Biochemist: The target is glycine cleavage system protein H from a Spirochaetales bacterium: MTEKRYTKNGEWASWDRDRVVVGLSRTAVEALGEITFLEPPPVGKHLLPGSPAFTIEAVKAAADFETPVEGTVVLVNEILRAEPELLNADPEGKAWIFAIVDADRGAWESLLDEHAYQDWTSQK

The starting minibinder is: MEELIKRLREKGYLAEKVAEVRPGLYILRIYEDEDAELPVYQVVDPKKGLLIGARQDEDGNPNFVDIPVPEDTSLEEQVELVLKAFKELMQ

A model of the two together, with the target as the first chain:
């Protein structure tokens, strides 16, 4: 896994040659609690920041999340359809949610690095 | 694009266009046969001269293969490159 960068809402993005893998930070997952359902974006959809990309339902909450950077979905993690609890177990590893192509490097570089994200979450 | 899909189907693959992201950029979904559980997705971008194959592997991780597609590549050569990417991802 390469370096992760984060939105302020806890979406992470890992960059590899104009492809971006997206998931949720451990902090974001802990705030949601026990996750029971994930609705990933469909393959082929063009995602823009500012619009919902996927939905998480937990025992105590539900939330929509966005793509950290613009791109087109080329892959989704099929394990999460049957085993959404993997998000609780390994949110920054095996529970990646989707991957996009045609991503902009500058947009990814403008996201919070891990240190900045940790500082952001500690200020709340 | 329709001719590429037709050729893949003639070779026994289940292939379909999932999306046209923008003019000239297509995402294909390809199954090896009717019994295959997981597809390979392929992004075909003639303007970038690139084919990107994508698959979730047996460990659950995303995998990608990049294959150059020169501007003067024939339809038959494109079919071979699509199949090359497919086979590399299935290894």

How does it sit?

Structural biologist: All structures here, and all judgements of whether a change helps binding, are computed rather than measured. The binder lays its strands across the target. Binder Tyr41, Val43 and Ala54 cover a hydrophobic patch including target Val43, Val74 and Val101, while binder Gln56, Gly60 and Pro62 gather around target Trp96. Salt bridges join binder Arg22 and Lys48 to target Asp102, and binder Asp66 to target Arg17 and Arg19.

Biochemist: Call the best binder so far the parent sequence. Would a variant with Q56I and P62V bind more weakly or more strongly?

Structural biologist: Much more weakly, by prediction. Binder Gln56 hydrogen-bonds to target Asn77 and the backbone of target Glu78, which isoleucine's side chain cannot do. Valine at binder position 62 keeps target Trp96 but loses target Val21. Either loss could matter.

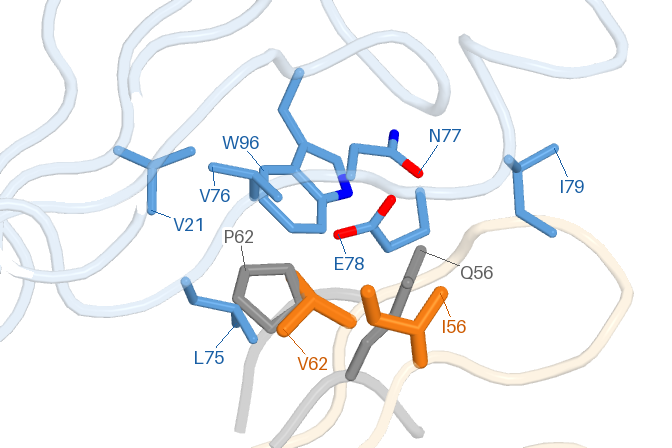
Q56I and P62V near target Asn77 and Trp96, with old side chains gray, new ones orange and target residues blue. Dashes in these pictures mark polar contacts in a single prediction; only those that persist from model to model count as bonds in the text.

Biochemist: Is Y41L with A54L favourable or unfavourable?

Structural biologist: Strongly unfavourable in the model. Binder Tyr41 rests against target Val43, whereas its replacement only grazes target Val74 and Leu75. Binder Leu54 meets target Val74 as alanine does, adding bulk without a new partner. The missing ring or crowding may be responsible.

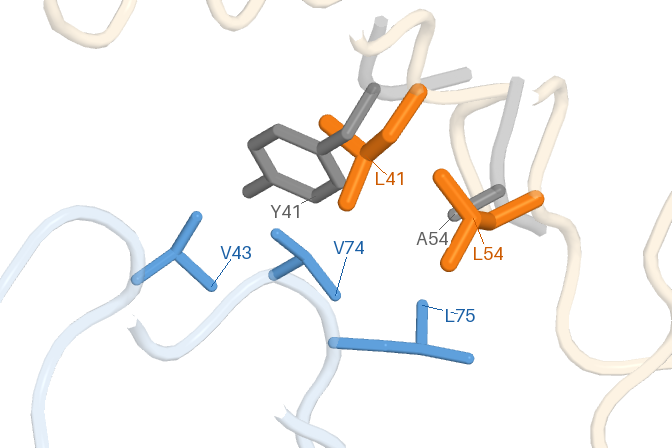
Y41L and A54L beside target Val43, Val74 and Leu75.

Biochemist: Where does R22F with Q56N stand relative to the parent sequence?

Structural biologist: Behind it in predicted binding. Binder Phe22 gives up the salt bridge to target Asp102 and finds no lasting contact. Binder Asn56 still touches target Trp96, but its amide, one carbon shorter, apparently cannot make the hydrogen bonds to target Asn77 and Glu78.

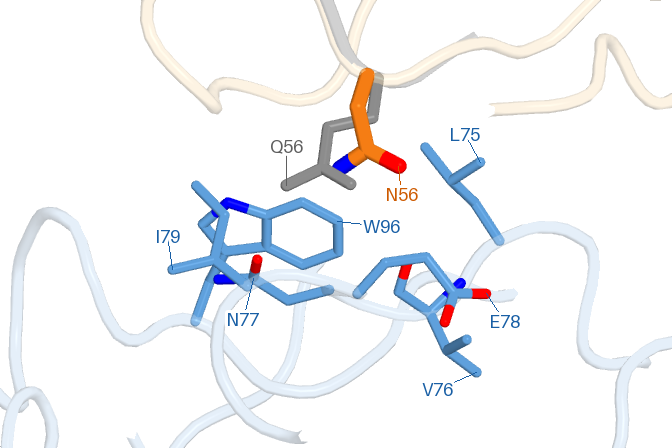
Q56N near target Asn77, Glu78 and Trp96.

Biochemist: Would K48M with I52A weaken or strengthen binding?

Structural biologist: Probably neither; the predictions are roughly equal, so the parent sequence stays. Binder Met48 drops the salt bridge to target Asp102, and binder Ala52 hardly reaches target Arg19. New contacts may compensate, including a backbone hydrogen bond from binder Gly53 to that arginine.

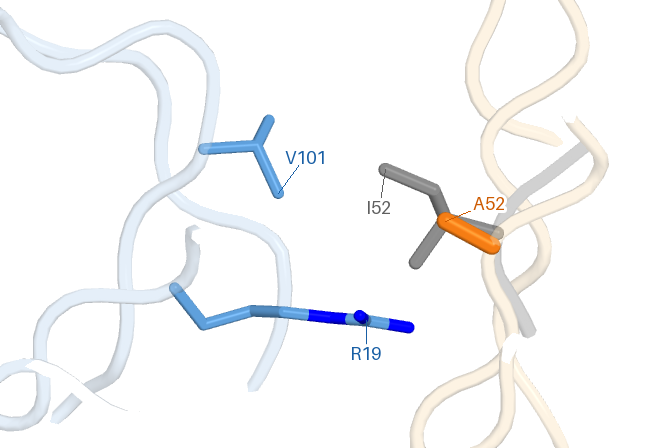
I52A near target Arg19 and Val101.

Biochemist: Are A19T and Q56L favourable together?

Structural biologist: Unfavourable, as computed. Binder Thr19 lies against target Gly44 just as alanine does. Binder Leu56 keeps target Trp96 but forfeits the hydrogen bonds. That loss recurs with isoleucine, asparagine and leucine, suggesting this site needs both glutamine's length and its polar tip.

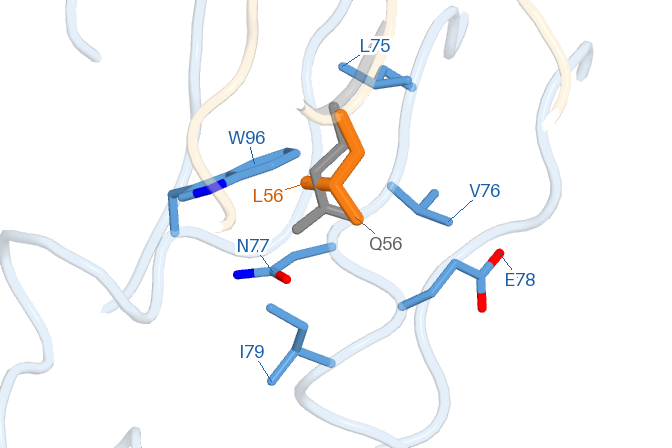
Q56L beside target Asn77, Glu78 and Trp96.

Biochemist: Where does the V18M and P62M variant stand?

Structural biologist: Far behind the parent sequence in the model. Binder Met18 preserves the contact with target Val43. Binder Met62 stays on target Trp96 but leaves target Val21. Proline's compact ring and constrained backbone may suit this spot better than a flexible chain.

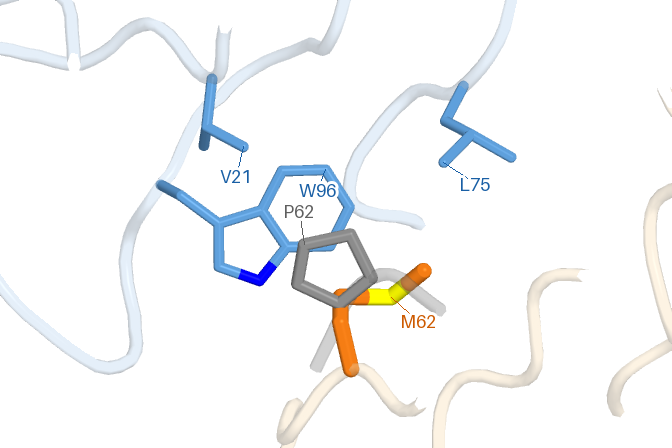
P62M among target Val21, Leu75 and Trp96.

Biochemist: Would L25F with P46L bind more weakly or more strongly?

Structural biologist: More strongly, by prediction, and this becomes the parent sequence. Neither original residue holds a steady target contact. Binder Phe25 now reaches target Asp102, although binder Ile52 leaves target Arg19. Binder Leu46, in a loop, stays out of contact. The ring's added surface may help, but so might an indirect effect of the loop change.

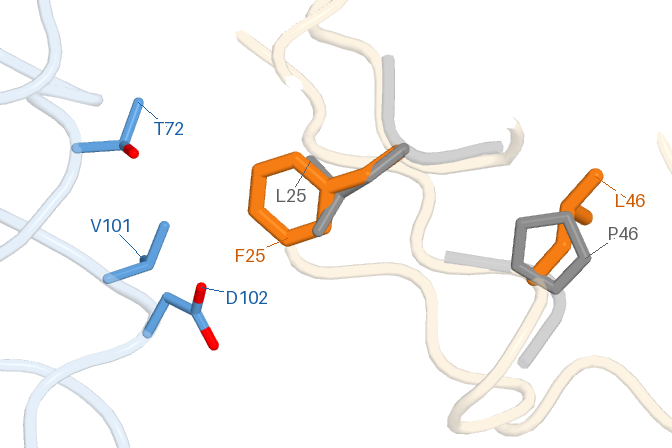
L25F and P46L with target Thr72, Val101 and Asp102.

Biochemist: Is R22V with F64A favourable or unfavourable?

Structural biologist: It is predicted to be very unfavourable. Binder Val22 has no charge to pair with target Asp102. Binder Ala64 keeps target Arg19 and gains a backbone hydrogen bond to target Arg17, but loses the ring's contact with target Ala99. The gains apparently cannot repay those losses.

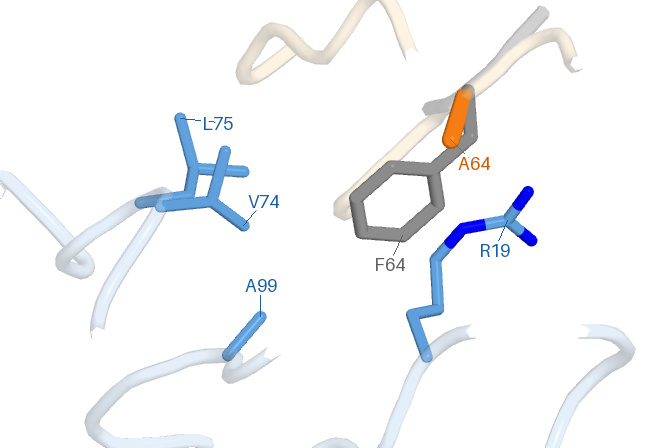
F64A near target Arg19 and Ala99.

Biochemist: How does I27V with Y31A compare with the parent sequence?

Structural biologist: It comes out ahead in modelled binding, and both changes carry forward. Binder Ile27 only brushes the surface, while the smaller valine settles against target Gly44. Binder position 31 has no steady contact either way. Elsewhere, binder Val21 gains target His46 and binder Ile52 gains target Val101, while binder Tyr41 loses target Leu75. Trimming may let the sheet seat differently.

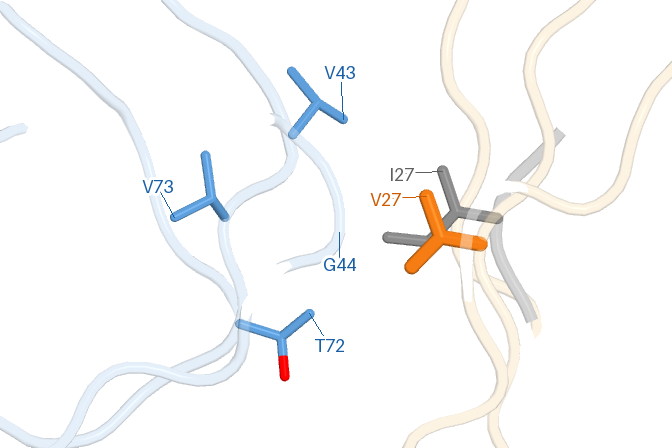
I27V near target Val43, Gly44 and Thr72.

Biochemist: Would I52V with N61D be weaker or stronger?

Structural biologist: Roughly equal in computed binding, so neither is kept. Binder Val52 maintains the contact with target Val101. Binder Asn61 only skims target Trp96, while aspartate forms a salt bridge with target Lys94. Competition from water may leave that pair little net value.

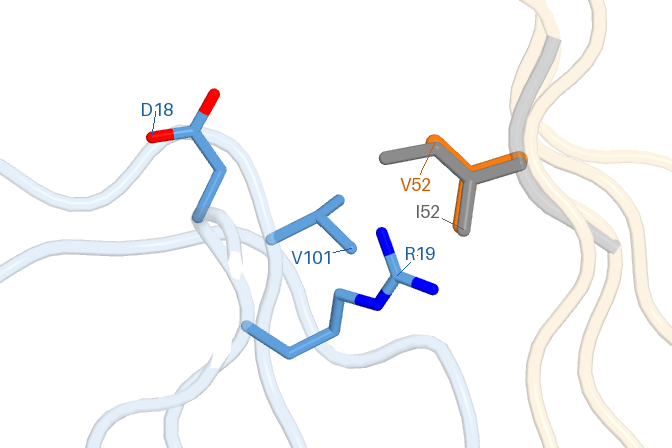
I52V near target Asp18, Arg19 and Val101.

Biochemist: Is the combination of R22K, I52A and P62L favourable?

Structural biologist: Markedly unfavourable, the model indicates. Binder Lys22 keeps the charge but loses the salt bridge to target Asp102, hinting that arginine's reach and shape matter. Binder Ala52 lets go of target Val101. Binder Leu62 adds target Val21 and Leu75, yet other contacts vanish, including binder Phe25 against target Asp102.

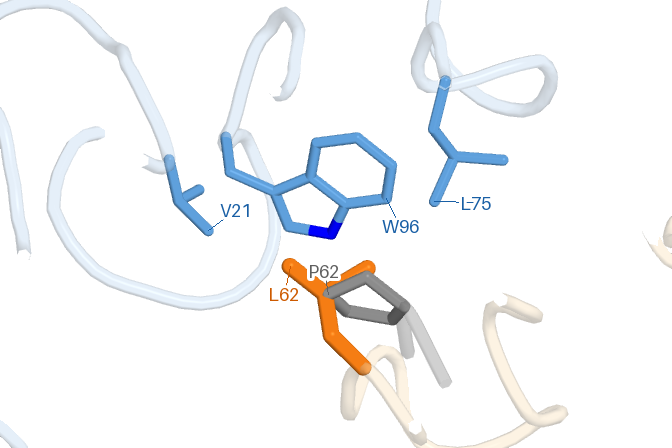
P62L among target Val21, Leu75 and Trp96.

Biochemist: Where does E37M with F64Y stand?

Structural biologist: Level in predicted binding, leaving the parent sequence unchanged. Binder position 37 only grazes target Glu78 with either side chain. Binder Tyr64 loses target Ala99 but still lies against target Arg19, so a similar ring seems tolerated.

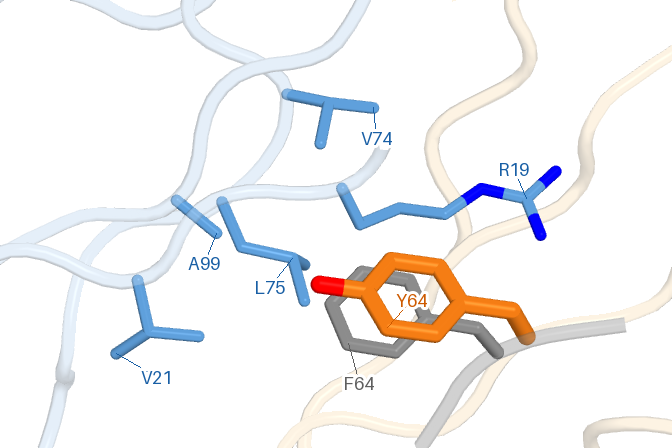
F64Y near target Arg19, Val21 and Ala99.

Biochemist: Would V18I, Q42V and V43A together weaken or strengthen binding?

Structural biologist: They are expected to strengthen it, and this becomes the parent sequence. Binder Ile18 keeps target Val43, binder position 42 still has no steady contact, and binder Ala43 largely withdraws from target Val74 and Val101. Those contacts do not explain the gain. The sheet may resettle, since binder Leu50 and Ile52 now meet target Asp18, and binder Phe64 reaches target Val21.

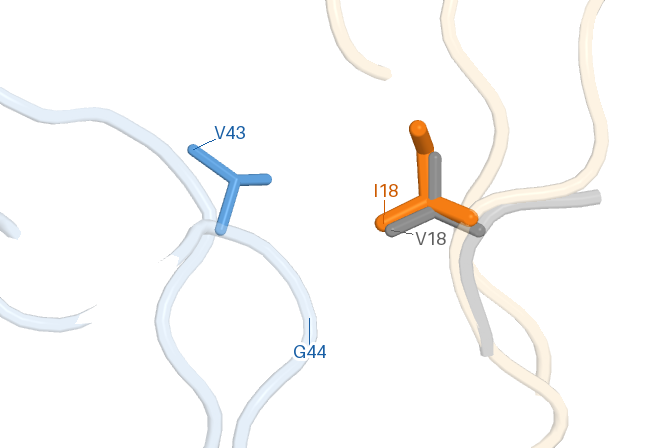
V18I beside target Val43 and Gly44.

Biochemist: Are Y41F, A43K and F64W favourable or unfavourable?

Structural biologist: Strongly unfavourable, by prediction. Binder Phe41 loses target Val74, while binder Trp64 trades target Val21 for target Val74 and Val101. Binder Lys43 also presses against target Val101. Placing a charge and a larger ring on this hydrophobic patch may be costly, though the effects cannot be separated.

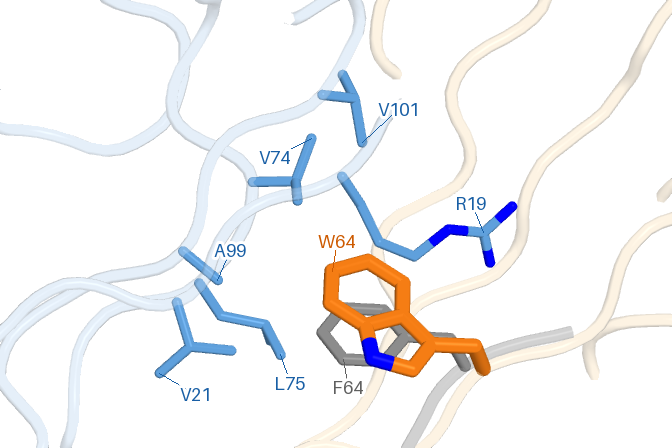
F64W near target Arg19, Val74, Ala99 and Val101.

Biochemist: Where does A54I with P62F fall against the parent sequence?

Structural biologist: Far behind in computed binding. Binder Ile54 meets target Val74 and Leu75, which alanine already reaches. Binder Phe62 abandons target Trp96 for target Val21 and Leu75, while binder Phe64 loses target Val21 and Ala99. The added bulk may displace that neighbouring ring.

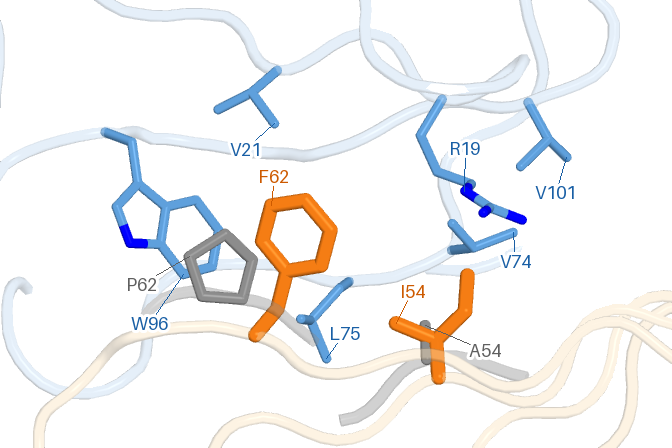
P62F and A54I near target Val21, Val74, Leu75 and Trp96.

Biochemist: Would E37R with D45N bind more weakly or more strongly?

Structural biologist: Probably neither; it is modelled as about equal and is not kept. Binder Arg37 loses a faint contact with target Glu78. Binder Asn45 removes a negative charge near target Asp102, but with no evident benefit, so that repulsion may be mild.

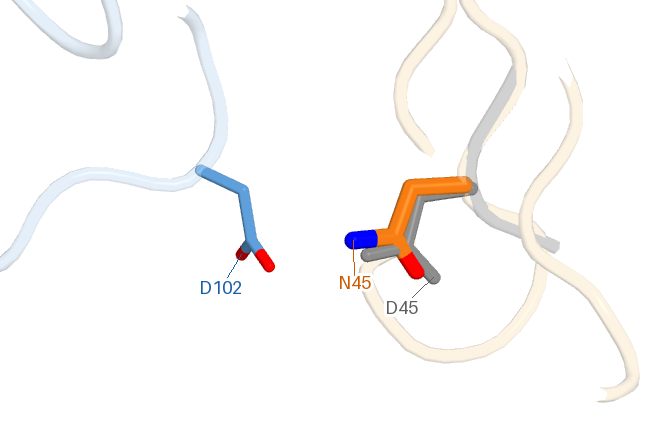
D45N beside target Asp102.

Biochemist: Is the combination of K48Y, A54D and F64H favourable or unfavourable?

Structural biologist: Neither; it looks neutral in the prediction, and the parent sequence stays. Binder Tyr48 loses the salt bridge to target Asp102. Binder Asp54 keeps target Val74 and Leu75 and pairs with target Arg19, but binder Asp66 loses its own bridge to that arginine. Binder His64 exchanges target Val21 and Ala99 for hydrogen bonds with target Asp16, Arg17 and Arg19. Gains and losses seem to cancel.

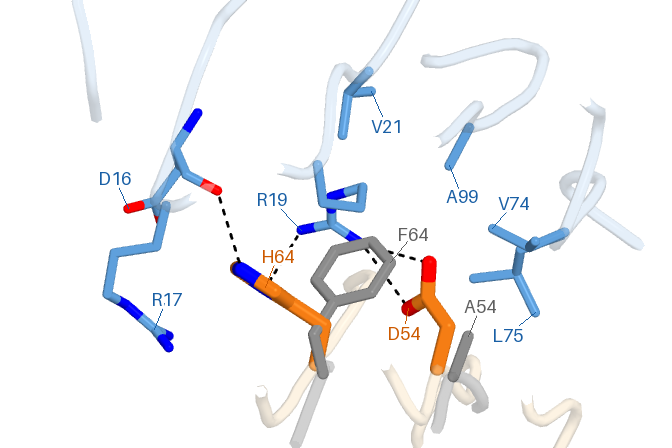
F64H and A54D near target Asp16, Arg17, Arg19 and Val74.

Biochemist: Which design is best overall?

Structural biologist: The one carrying V18I, L25F, I27V, Y31A, Q42V, V43A and P46L. It is predicted to bind far better than the start, with a confidently modelled interface: MEELIKRLREKGYLAEKIAEVRPGFYVLRIAEDEDAELPVYVAVDLKKGLLIGARQDEDGNPNFVDIPVPEDTSLEEQVELVLKAFKELMQ

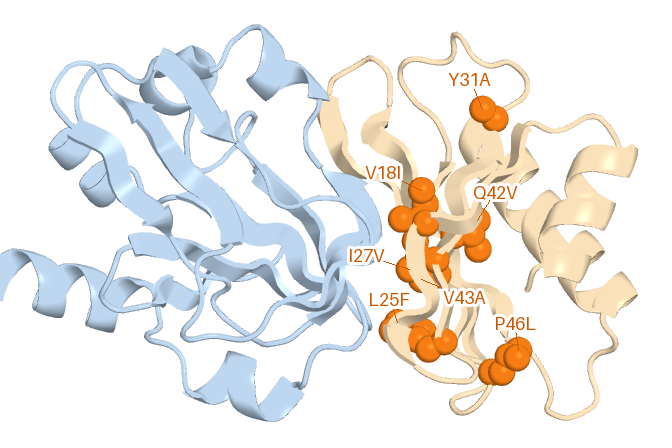
The final complex, with the target pale blue, the binder pale orange and side chains that differ from the start as orange spheres.

Biochemist: What does this target want from a binder?

Structural biologist: The predictions favour keeping binder Gln56 for hydrogen bonds to target Asn77 and Glu78, binder Pro62 against target Trp96, and binder Arg22 paired with target Asp102. They also favour binder Tyr41 over target Val43, Val74 and Leu75. Every variant replacing one of these falls behind, although always alongside other changes, so each role is an inference.

Binder position 64 seems to suit a medium-sized ring against target Arg19, since variants with phenylalanine, tyrosine or histidine hold up while those with alanine or tryptophan do not. The gains come from grouped changes around these anchors, including phenylalanine at binder position 25 and smaller hydrophobic residues at 27 and 43.

The predictions argue against bulky hydrophobic residues at binder position 54 and lysine at 43. Binder Lys48 appears replaceable, and variants with new salt bridges only break even, so an added contact alone is no reason to expect tighter binding.